Researcher: The site on SsrA-binding protein from Orientia tsutsugamushi mixes aromatic and aliphatic side chains with charged groups, across strands, helices and a C-terminal tail. How does a nanobody cover the greasy parts without leaving polar groups short of partners?

The target sequence is: MENYCKIVAQNRKAKFNYFIEDKMEAGIVLQGSELKSIRSGKVSIEDSYAAESSNEIFLYNSYIGEYKQANRFNHVPRRVRKLLLHRKEIQKIIGKLSVQGCTLVALSIYFNSKNKVKVELGLAKGKKQYDKRYAIKEQEWKKQQARIMRNKF

The starting nanobody is: QLQLVESGGGLVQAGGSMRLSCAASGTFTPYRMGWHRQAPGKQRELVARIDAFNPIYDDSVKGRFTISRDNTKNTVYLQMNSLKVEDTAVYYCAAMVARPGGYGPEFKQYWGQGTQVTVSS

A model of the two together, with the target as the first chain:
């Protein structure tokens, strides 16, 4: 029963595109209108990703549909949402993301046995693994991403 | 795609204040938003940037400029106080979007059209 949950959304693209090396559960900071929309199943995480900012983890581009009865007090469907994790878990994620070239993805959103909304996070690595040609492309991609991050922005 | 629309520029006297705004529209929420500026004859330089809640400033504007991000909108603001003639430049809004990719997250940068800020003595 510790794993009993009501699955609200799954990220099928993540399982298709990535090897999932490690999984963890996170809480998520929600607005009241978001919780109501989650209960009605208006959630998609197919385009979402998680990332670190100031030693915290945030979920980007997850979709939680507007709750029709909230009117002008509705949330922005794809707003940035803070994830809740233990400090040790955050440090593990930061270490993996900086060294291994892994990405952090949301695998599912669910209600746990205490009826709290949780996000299953995965440390993932792309399945595009080939011979020397793909190793060269990966190196070039890393250089391009580092340039983008350093140059400017 | 992401589009950035700047507003708030114009003419101001030295010592004055001005607030720039930049709204992002599109299907993806930016990972990072910020401002750059380019003075005549100079290269474009970072002014300030903000990820979720963590601002970073160029040393030349620390204490005078404040960047903020509206969590209920995709909008970033730059409050510019104690303006100097040296702050005269075209100010560009910038955003960075991250998306899942085959080798890991892919970052793309987007730029606004720029807005002129002129500080007169």
């Amino acid at each position: 029963m510790e794993n009993y949950c009501k699955i609200v959304a799954q990220n099928r693209k993540a399982k298709f595109n990535y090897f999932i090396e490690d999984k963890m559960e996170a809480g998520i900071v929600l607005q009241g209108s978001e919780l109501k929309s989650i209960r009605s199943g208006k959630v998609s995480i197919e385009d979402s990703y998680a990332a670190e900012s100031s030693n915290e983890i945030f979920l980007y581009n997850s979709y939680i549909g507007e709750y029709k009865q909230a009117n002008r007090f509705n949330h922005v469907p794809r707003r940035v949402r803070k994830l809740l994790l233990h400090r040790k878990e955050i440090q593990k994620i930061i270490g993996k993301l900086s060294v291994q070239g892994c990405t952090l993805v949301a695998l599912s959103i669910y209600f746990n046995s205490k009826n709290k909304v949780k996000v299953e996070l995965g440390l993932a690595k792309g399945k595009k693994q080939y011979d020397k040609r793909y190793a060269i492309k990966e190196q070039e991609w890393k250089k391009q991403q580092a340039r983008i991050m350093r140059n400017k922005f | 795609q992401l589009q950035l629309v700047e507003s708030g520029g114009g003419l101001v006297q030295a010592g004055g204040s001005m607030r720039l705004s930049c709204a992002a529209s599109g299907t993806f929420t930016p990972y990072r938003m910020g401002w750059h500026r380019q003075a005549p004859g100079k290269q474009r330089e970072l002014v300030a940037r903000i990820d979720a809640f963590n601002p970073i400033y160029d040393d030349s504007v620390k204490g005078r400029f404040t960047i903020s991000r509206d969590n209920t909108k995709n909008t970033v603001y730059l409050q510019m106080n104690s303006l100097k003639v040296e702050d005269t430049a075209v100010y560009y809004c910038a955003a960075m979007v991250a998306r899942p990719g085959g080798y890991g997250p892919e970052f793309k940068q987007y730029w606004g059209q720029g807005t002129q800020v002129t500080v007169s003595s």

Modeller: All structures and outcomes here are computational predictions, with no experimental measurement behind them. Numbering is sequential along each chain and follows no antibody scheme. Mutations are always in the binder, and I mark target residues as such.

At the start, CDR1 and CDR2 lie against target F58, Y60 and N61. CDR3 reaches from target Y18 and Y49 to the helix bearing target W141, and several binder side chains surround the target's terminal F153. Each step is made on, and compared with, the best design so far, the incumbent.

Researcher: Tell me if D51->N, A94->G and F107->D together compromise binding.

Modeller: Yes, predicted binding is compromised. In the incumbent, D51 grazes target S53, A94 rests on target F153, and F107 lies against target Q145 and M149. The variant has no reliable pose, so its contacts are unknown. Putting a carboxylate beside methionine may be costly, but the three effects can't be separated.

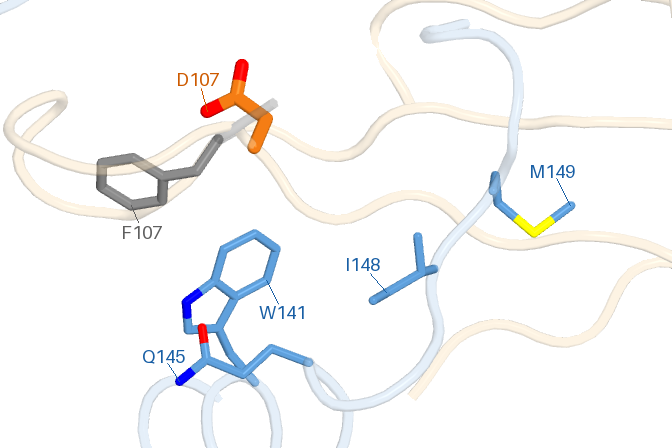
F107->D near target W141, Q145, I148 and M149, with the old side chain gray, the new one orange and target residues blue. These views use one predicted model apiece and draw its polar contacts as dashes; only those that persist from model to model count as bonds in the text.

Researcher: Say whether R32->S, M33->Y and R49->Y hurt or help binding.

Modeller: They are predicted to hurt. Both arginines lie against target F153, R32 also hydrogen-bonds to its backbone, and M33 only brushes it. The variant can't be placed with confidence. I suspect that long, positive side chains suit a terminal residue offering both a ring and a carboxylate.

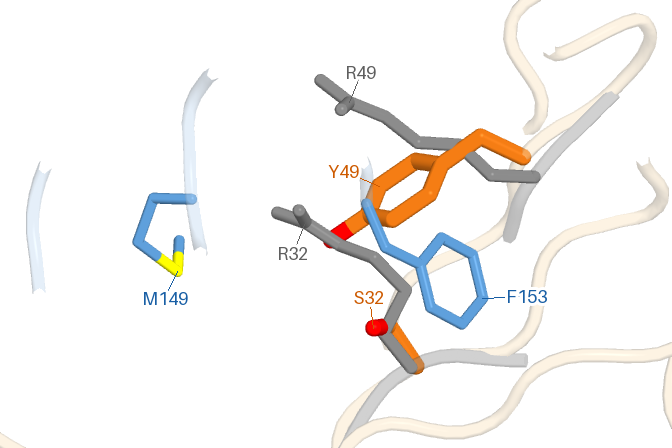
R49->Y and R32->S, overlaid on the incumbent's pose beside target M149 and F153.

Researcher: Assess whether N54->D, P100->L and F107->P damage binding.

Modeller: They do; modelled binding suffers, and no dependable pose emerges. Beforehand, N54 hydrogen-bonds to target S54, P100 touches target Y18, and the F107 backbone bonds to target Q145. Proline at 107 removes an aromatic ring and a backbone NH, a plausible cause that this step doesn't isolate.

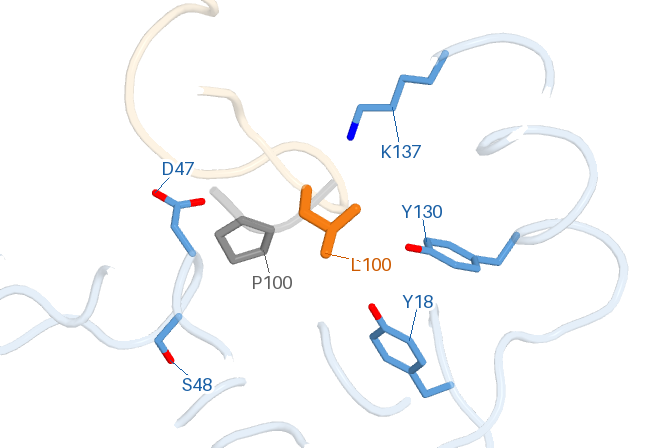
P100->L with target Y18, D47 and S48.

Researcher: Should I expect D51->L with A94->V to boost binding?

Modeller: No, expect a decline. Leucine removes a polar group near target S53, while valine adds branching where alanine meets target F153. Either could be unfavorable, and the new geometry is too uncertain to decide.

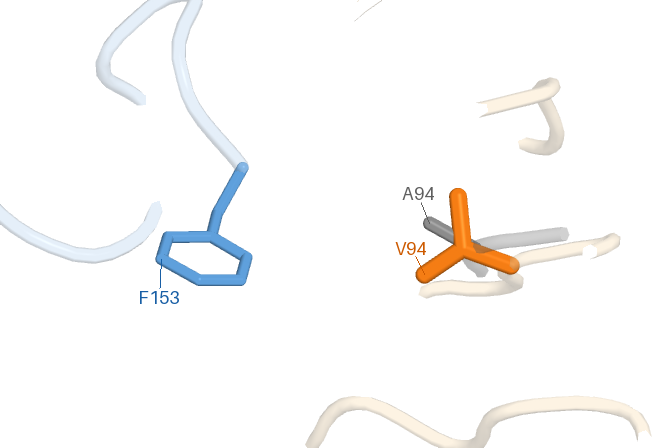
A94->V beside target F153.

Researcher: Does D51->L with F107->Y leave affinity intact?

Modeller: No, predicted affinity drops, with no trustworthy pose. Tyrosine retains the ring that meets target Q145 and M149, so leucine near target S53 is the sharper chemical change. That makes D51->L a suspect, though it isn't tested alone.

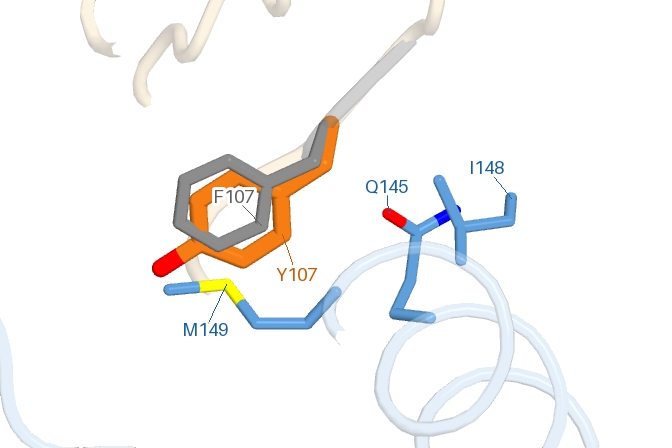
F107->Y with target Q145, I148 and M149.

Researcher: Tell me if Q109->R compromises binding.

Modeller: No, computed binding is about the same, so the incumbent stays. Glutamine touches target I148 and F153, whereas arginine keeps only the latter contact. Its charge finds no evident partner in this model.

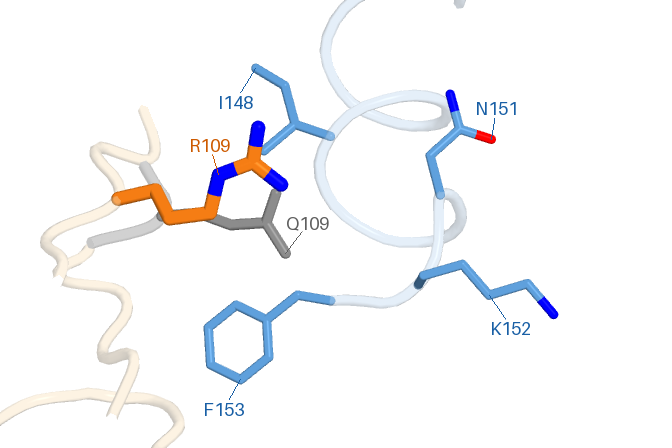
Q109->R among target I148, N151, K152 and F153.

Researcher: Say whether A94->M alone hurts or helps.

Modeller: It hurts predicted binding. Alanine's methyl group sits directly against target F153, and the methionine variant has no convincing placement. I infer that a longer side chain takes up space the target's ring needs, however hydrophobic it is.

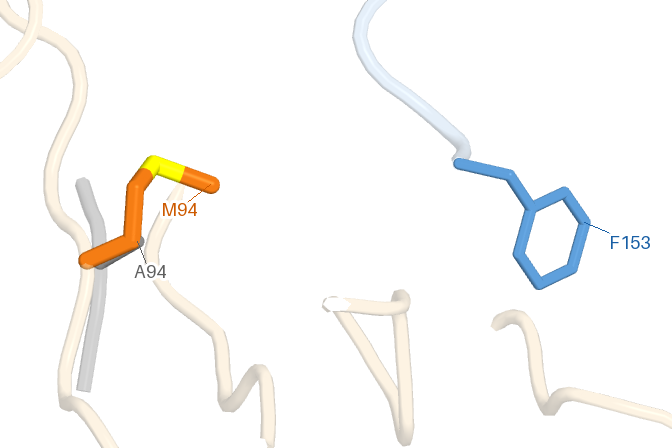
A94->M next to target F153.

Researcher: Assess whether G34->A, R49->G and F107->L damage binding.

Modeller: They do; binding is expected to suffer. G34 is just within reach of target F153, R49 lies against that ring, and F107 meets the target helix. The variant's pose is unresolved, so crowding at 34, lost cover at 49 and a lost ring at 107 all remain possible causes.

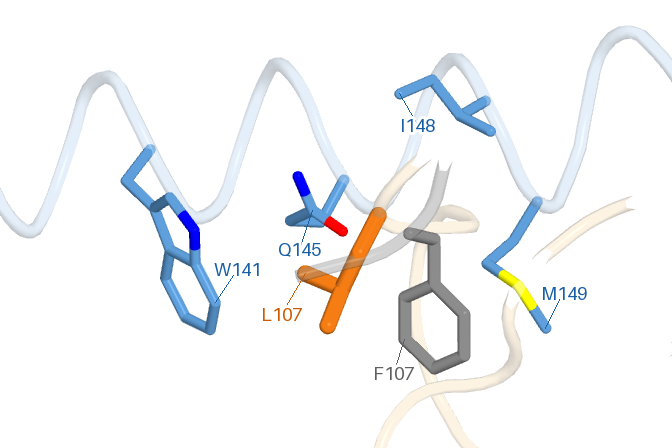
F107->L, overlaid on the incumbent's pose near target W141, Q145, I148 and M149.

Researcher: Should I expect N54->S with A98->P to boost binding?

Modeller: No, expect essentially no change, and neither is kept. Serine preserves the hydrogen bond to target S54, and proline touches target Y49 as alanine does. CDR1 gains contacts with target Y49 and N61, but F28, M96 and Y103 lose target D47, M149 and W141, respectively. These shifts may cancel.

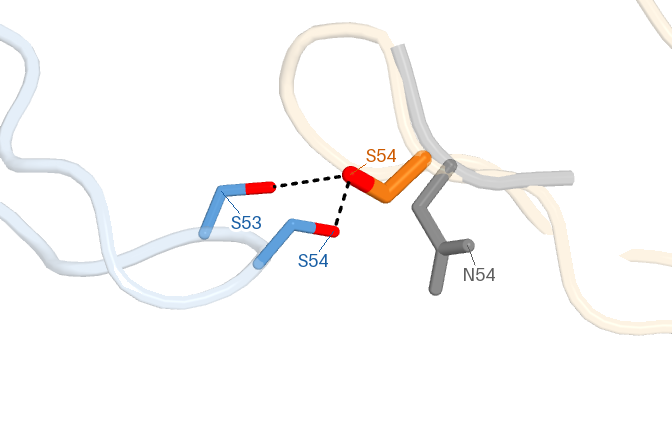
Binder N54->S beside target S53 and S54.

Researcher: Do A94->M, Y103->G and Q109->Y leave affinity intact?

Modeller: No, computed affinity drops, and the pose is uncertain. Glycine removes the ring lying on target Y134, E138 and W141, while the other mutations add bulk around target F153. Since A94->M is unfavorable alone, this says little about its companions.

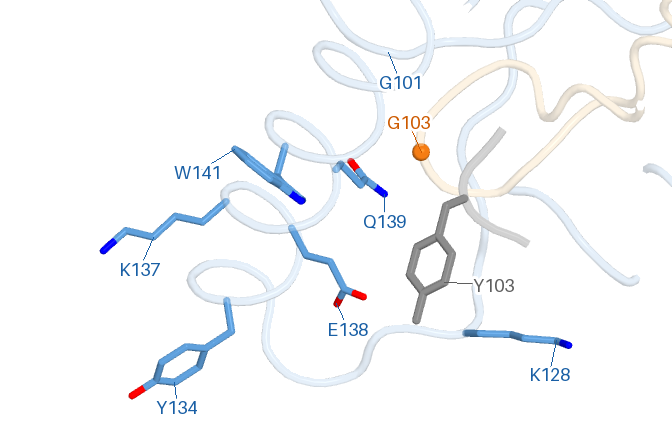
Y103->G with target K128, Y134, E138 and W141.

Researcher: Tell me if F107->T by itself compromises binding.

Modeller: Yes, predicted binding is compromised. Phenylalanine spans target Q145 and M149, with a backbone hydrogen bond to the former. No reliable pose shows what threonine does, but it is probably too short and polar to cover that stretch of helix.

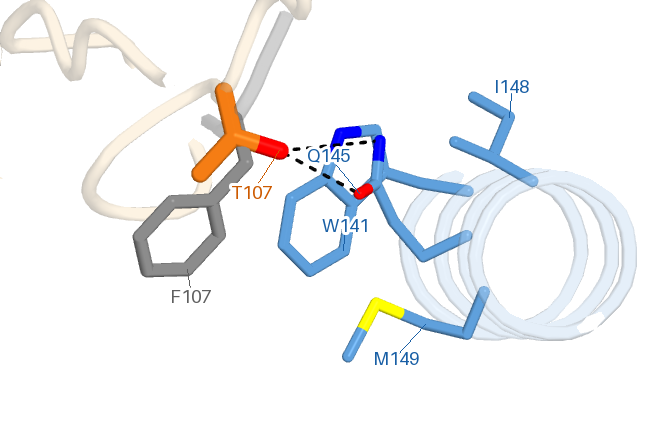
F107->T beside target W141, Q145, I148 and M149.

Researcher: Say whether P105->H hurts or helps.

Modeller: Neither, in the prediction, so the starting design remains the incumbent. Proline touches target T103. Histidine keeps that contact, adds a hydrogen bond there and reaches target Y49, while G102 gains a backbone bond to target K128. The cost of taking a polar ring out of water may offset these gains.

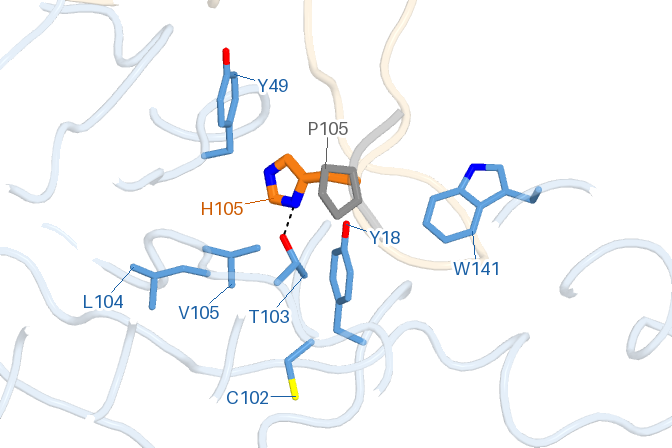
P105->H among target Y18, Y49, T103 and W141.

Researcher: Assess whether M96->E with P100->L damages binding.

Modeller: It does; modelled binding suffers, leaving no clear pose. M96 nestles among target I148, M149 and F153, and P100 meets target Y18. Burying glutamate in that hydrophobic cluster is a likely penalty, although the pair doesn't prove it.

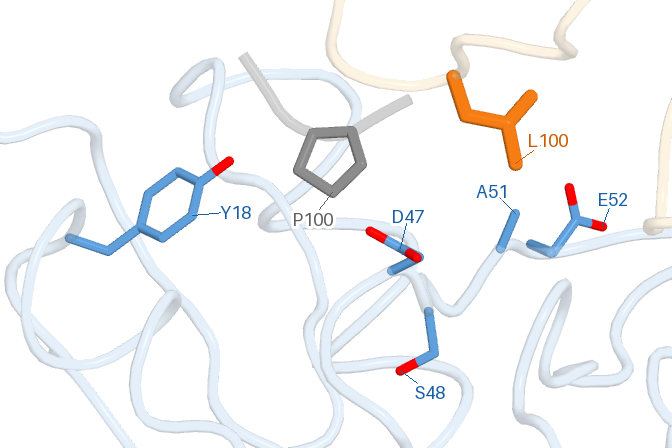
P100->L, overlaid on the incumbent's pose near target Y18, D47 and S48.

Researcher: Should I expect P105->L to boost binding?

Modeller: Yes, a large boost is predicted, and this becomes the incumbent. Leucine keeps proline's contact with target T103 and extends to target Y49. P100 also meets that tyrosine now, while D51 and the F53 backbone gain hydrogen bonds to target S53. Histidine at 105 reaches the same residues as leucine without benefit, which suggests that aliphatic character and shape matter more than reach alone.

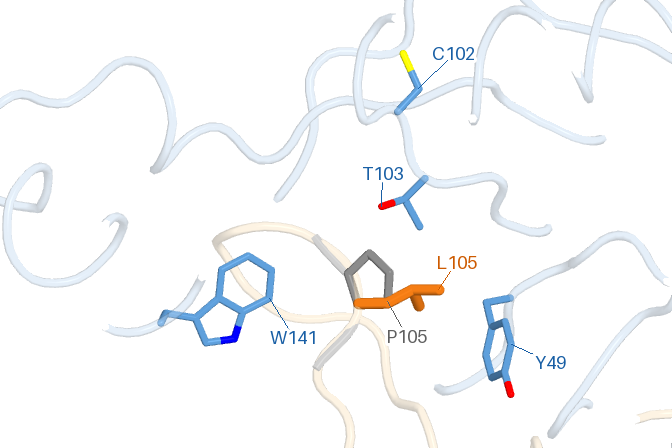
P105->L with target Y49, C102, T103 and W141.

Researcher: Does adding N54->K and M96->L leave affinity where it is?

Modeller: No, predicted affinity increases, and both join L105 in the incumbent. Residue 54 only skims target S53 and S54, before and after. Leucine at 96 retains target I148 and F153 but loses target M149. R49 gains hydrogen bonds to the backbone of target K152 and F153, while H36 loses its bond to target K152 and P100 leaves target Y18. The tail may be better seated, but neither mutation can take sole credit.

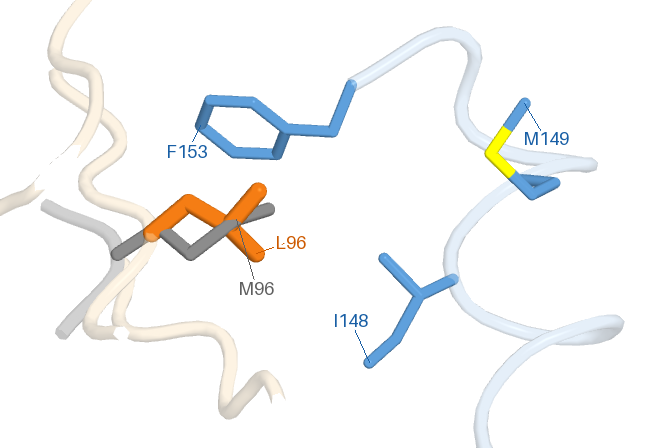
M96->L beside target I148, M149 and F153.

Researcher: Tell me if A94->M, Y103->R and K108->M compromise binding.

Modeller: Yes, predicted binding is severely compromised, with no credible pose. The incumbent's Y103 lies among target K128, Y134, K137, E138 and W141, and its backbone bonds to target Q129. Arginine would bring positive charge near those lysines, and methionine at 94 may again crowd target F153. K108 has no consistent target contact to lose.

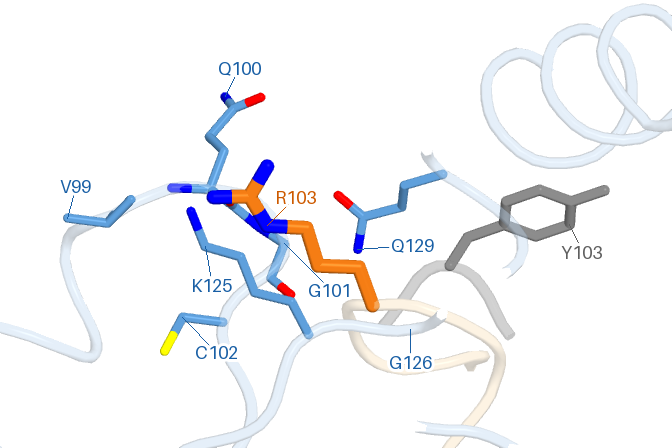
Y103->R, overlaid on the incumbent's pose with target Q100, K125, G126 and Q129.

Researcher: Say whether F107->Y with Q109->R hurts or helps.

Modeller: Neither; computed binding is about level, and the incumbent stays. Tyrosine exchanges phenylalanine's packing against target Q145 for a backbone bond to it, and both Y107 and L96 reach target M149. Arginine keeps glutamine's contacts with target I148 and F153 and adds bonds to the backbone of target R147 and I148. The extra bonds bring no clear gain, but tyrosine appears tolerable in this setting.

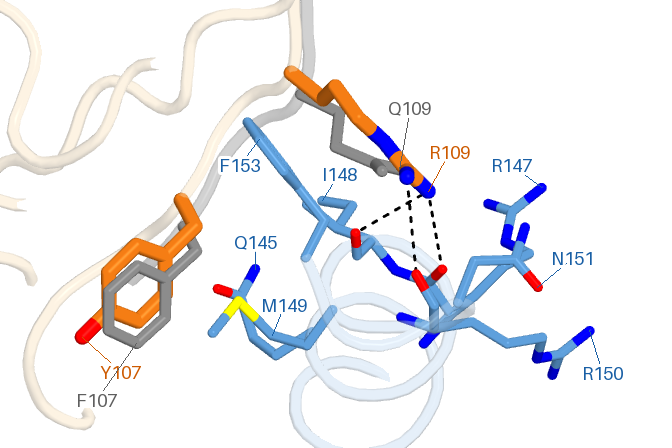
Q109->R and F107->Y with target Q145, R147, I148, M149 and F153.

Researcher: Assess whether F53->A, P100->L and Q109->R damage binding.

Modeller: They don't; predicted binding improves, and all three are kept. Alanine preserves the backbone bond to target S53 and the contact with target F58, so the ring at 53 seems dispensable. Residue 100 moves from target D47 and Y49 to target Y18 and V105, suitable neighbors for leucine. Arginine retains glutamine's packing and bonds to the backbone of target I148 and R150. Elsewhere, G104 gains a backbone bond to target Y18, L96 regains target M149, and F107 loses its packing against target Q145.

No single mutation is isolated. P100->L also appears in two unfavorable combinations, so its companions or the surrounding design probably matter.

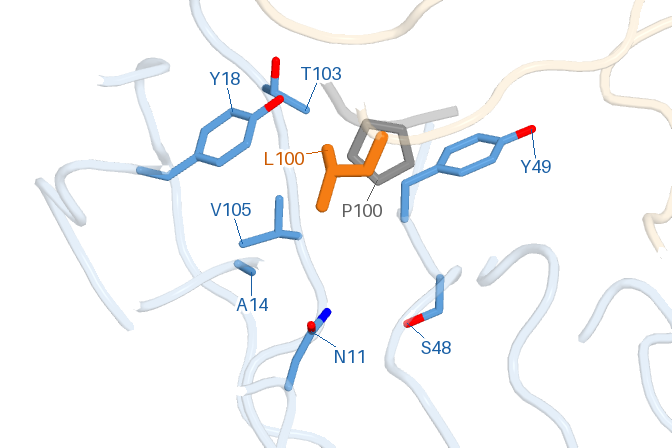
P100->L among target A14, Y18, Y49 and V105.

Researcher: Which design is best overall?

Modeller: This incumbent, carrying F53->A, N54->K, M96->L, P100->L, P105->L and Q109->R. It is predicted to bind far better than the start, with a confidently modelled interface.

Its sequence is: QLQLVESGGGLVQAGGSMRLSCAASGTFTPYRMGWHRQAPGKQRELVARIDAAKPIYDDSVKGRFTISRDNTKNTVYLQMNSLKVEDTAVYYCAALVARLGGYGLEFKRYWGQGTQVTVSS

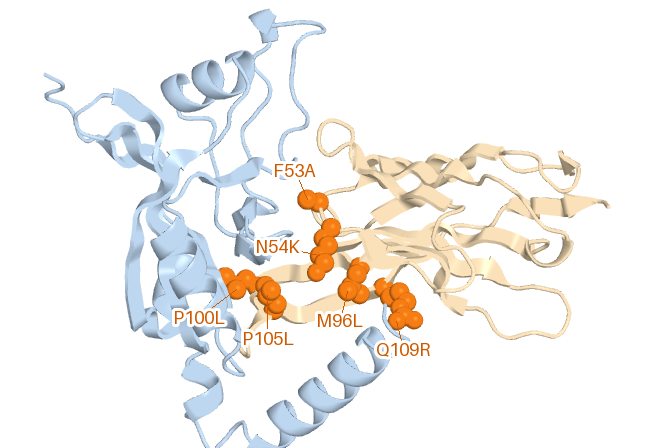
The whole final complex, with the target pale blue, the binder pale orange and side chains that differ from the start as orange spheres.

Researcher: What does this target want from a binder?

Modeller: The predictions favor aliphatic cover for the target's strands. The clearest case is leucine at 105 against target Y49 and T103. Leucine at 100, against target Y18 and V105, has support only in combination.

They also favor an enclosure for target F153, with small A94, hydrophobic L96, the rings of H36 and W111, and arginines at 32 and 49 bonding to the tail's backbone. Arginine fits at 109, though it brings no gain alone. Along the target helix, the favored designs keep aromatics at 103 and 107. CDR1 supplies rings at 28 and 31, while CDR2 offers D51 and backbone hydrogen bonds to target S53.

The predictions argue directly against methionine at 94 and threonine at 107. From combined mutations, they also caution against charge at 96, leucine at 51, and replacing Y103, R32 or R49. Added hydrogen bonds alone are no assurance of better predicted binding.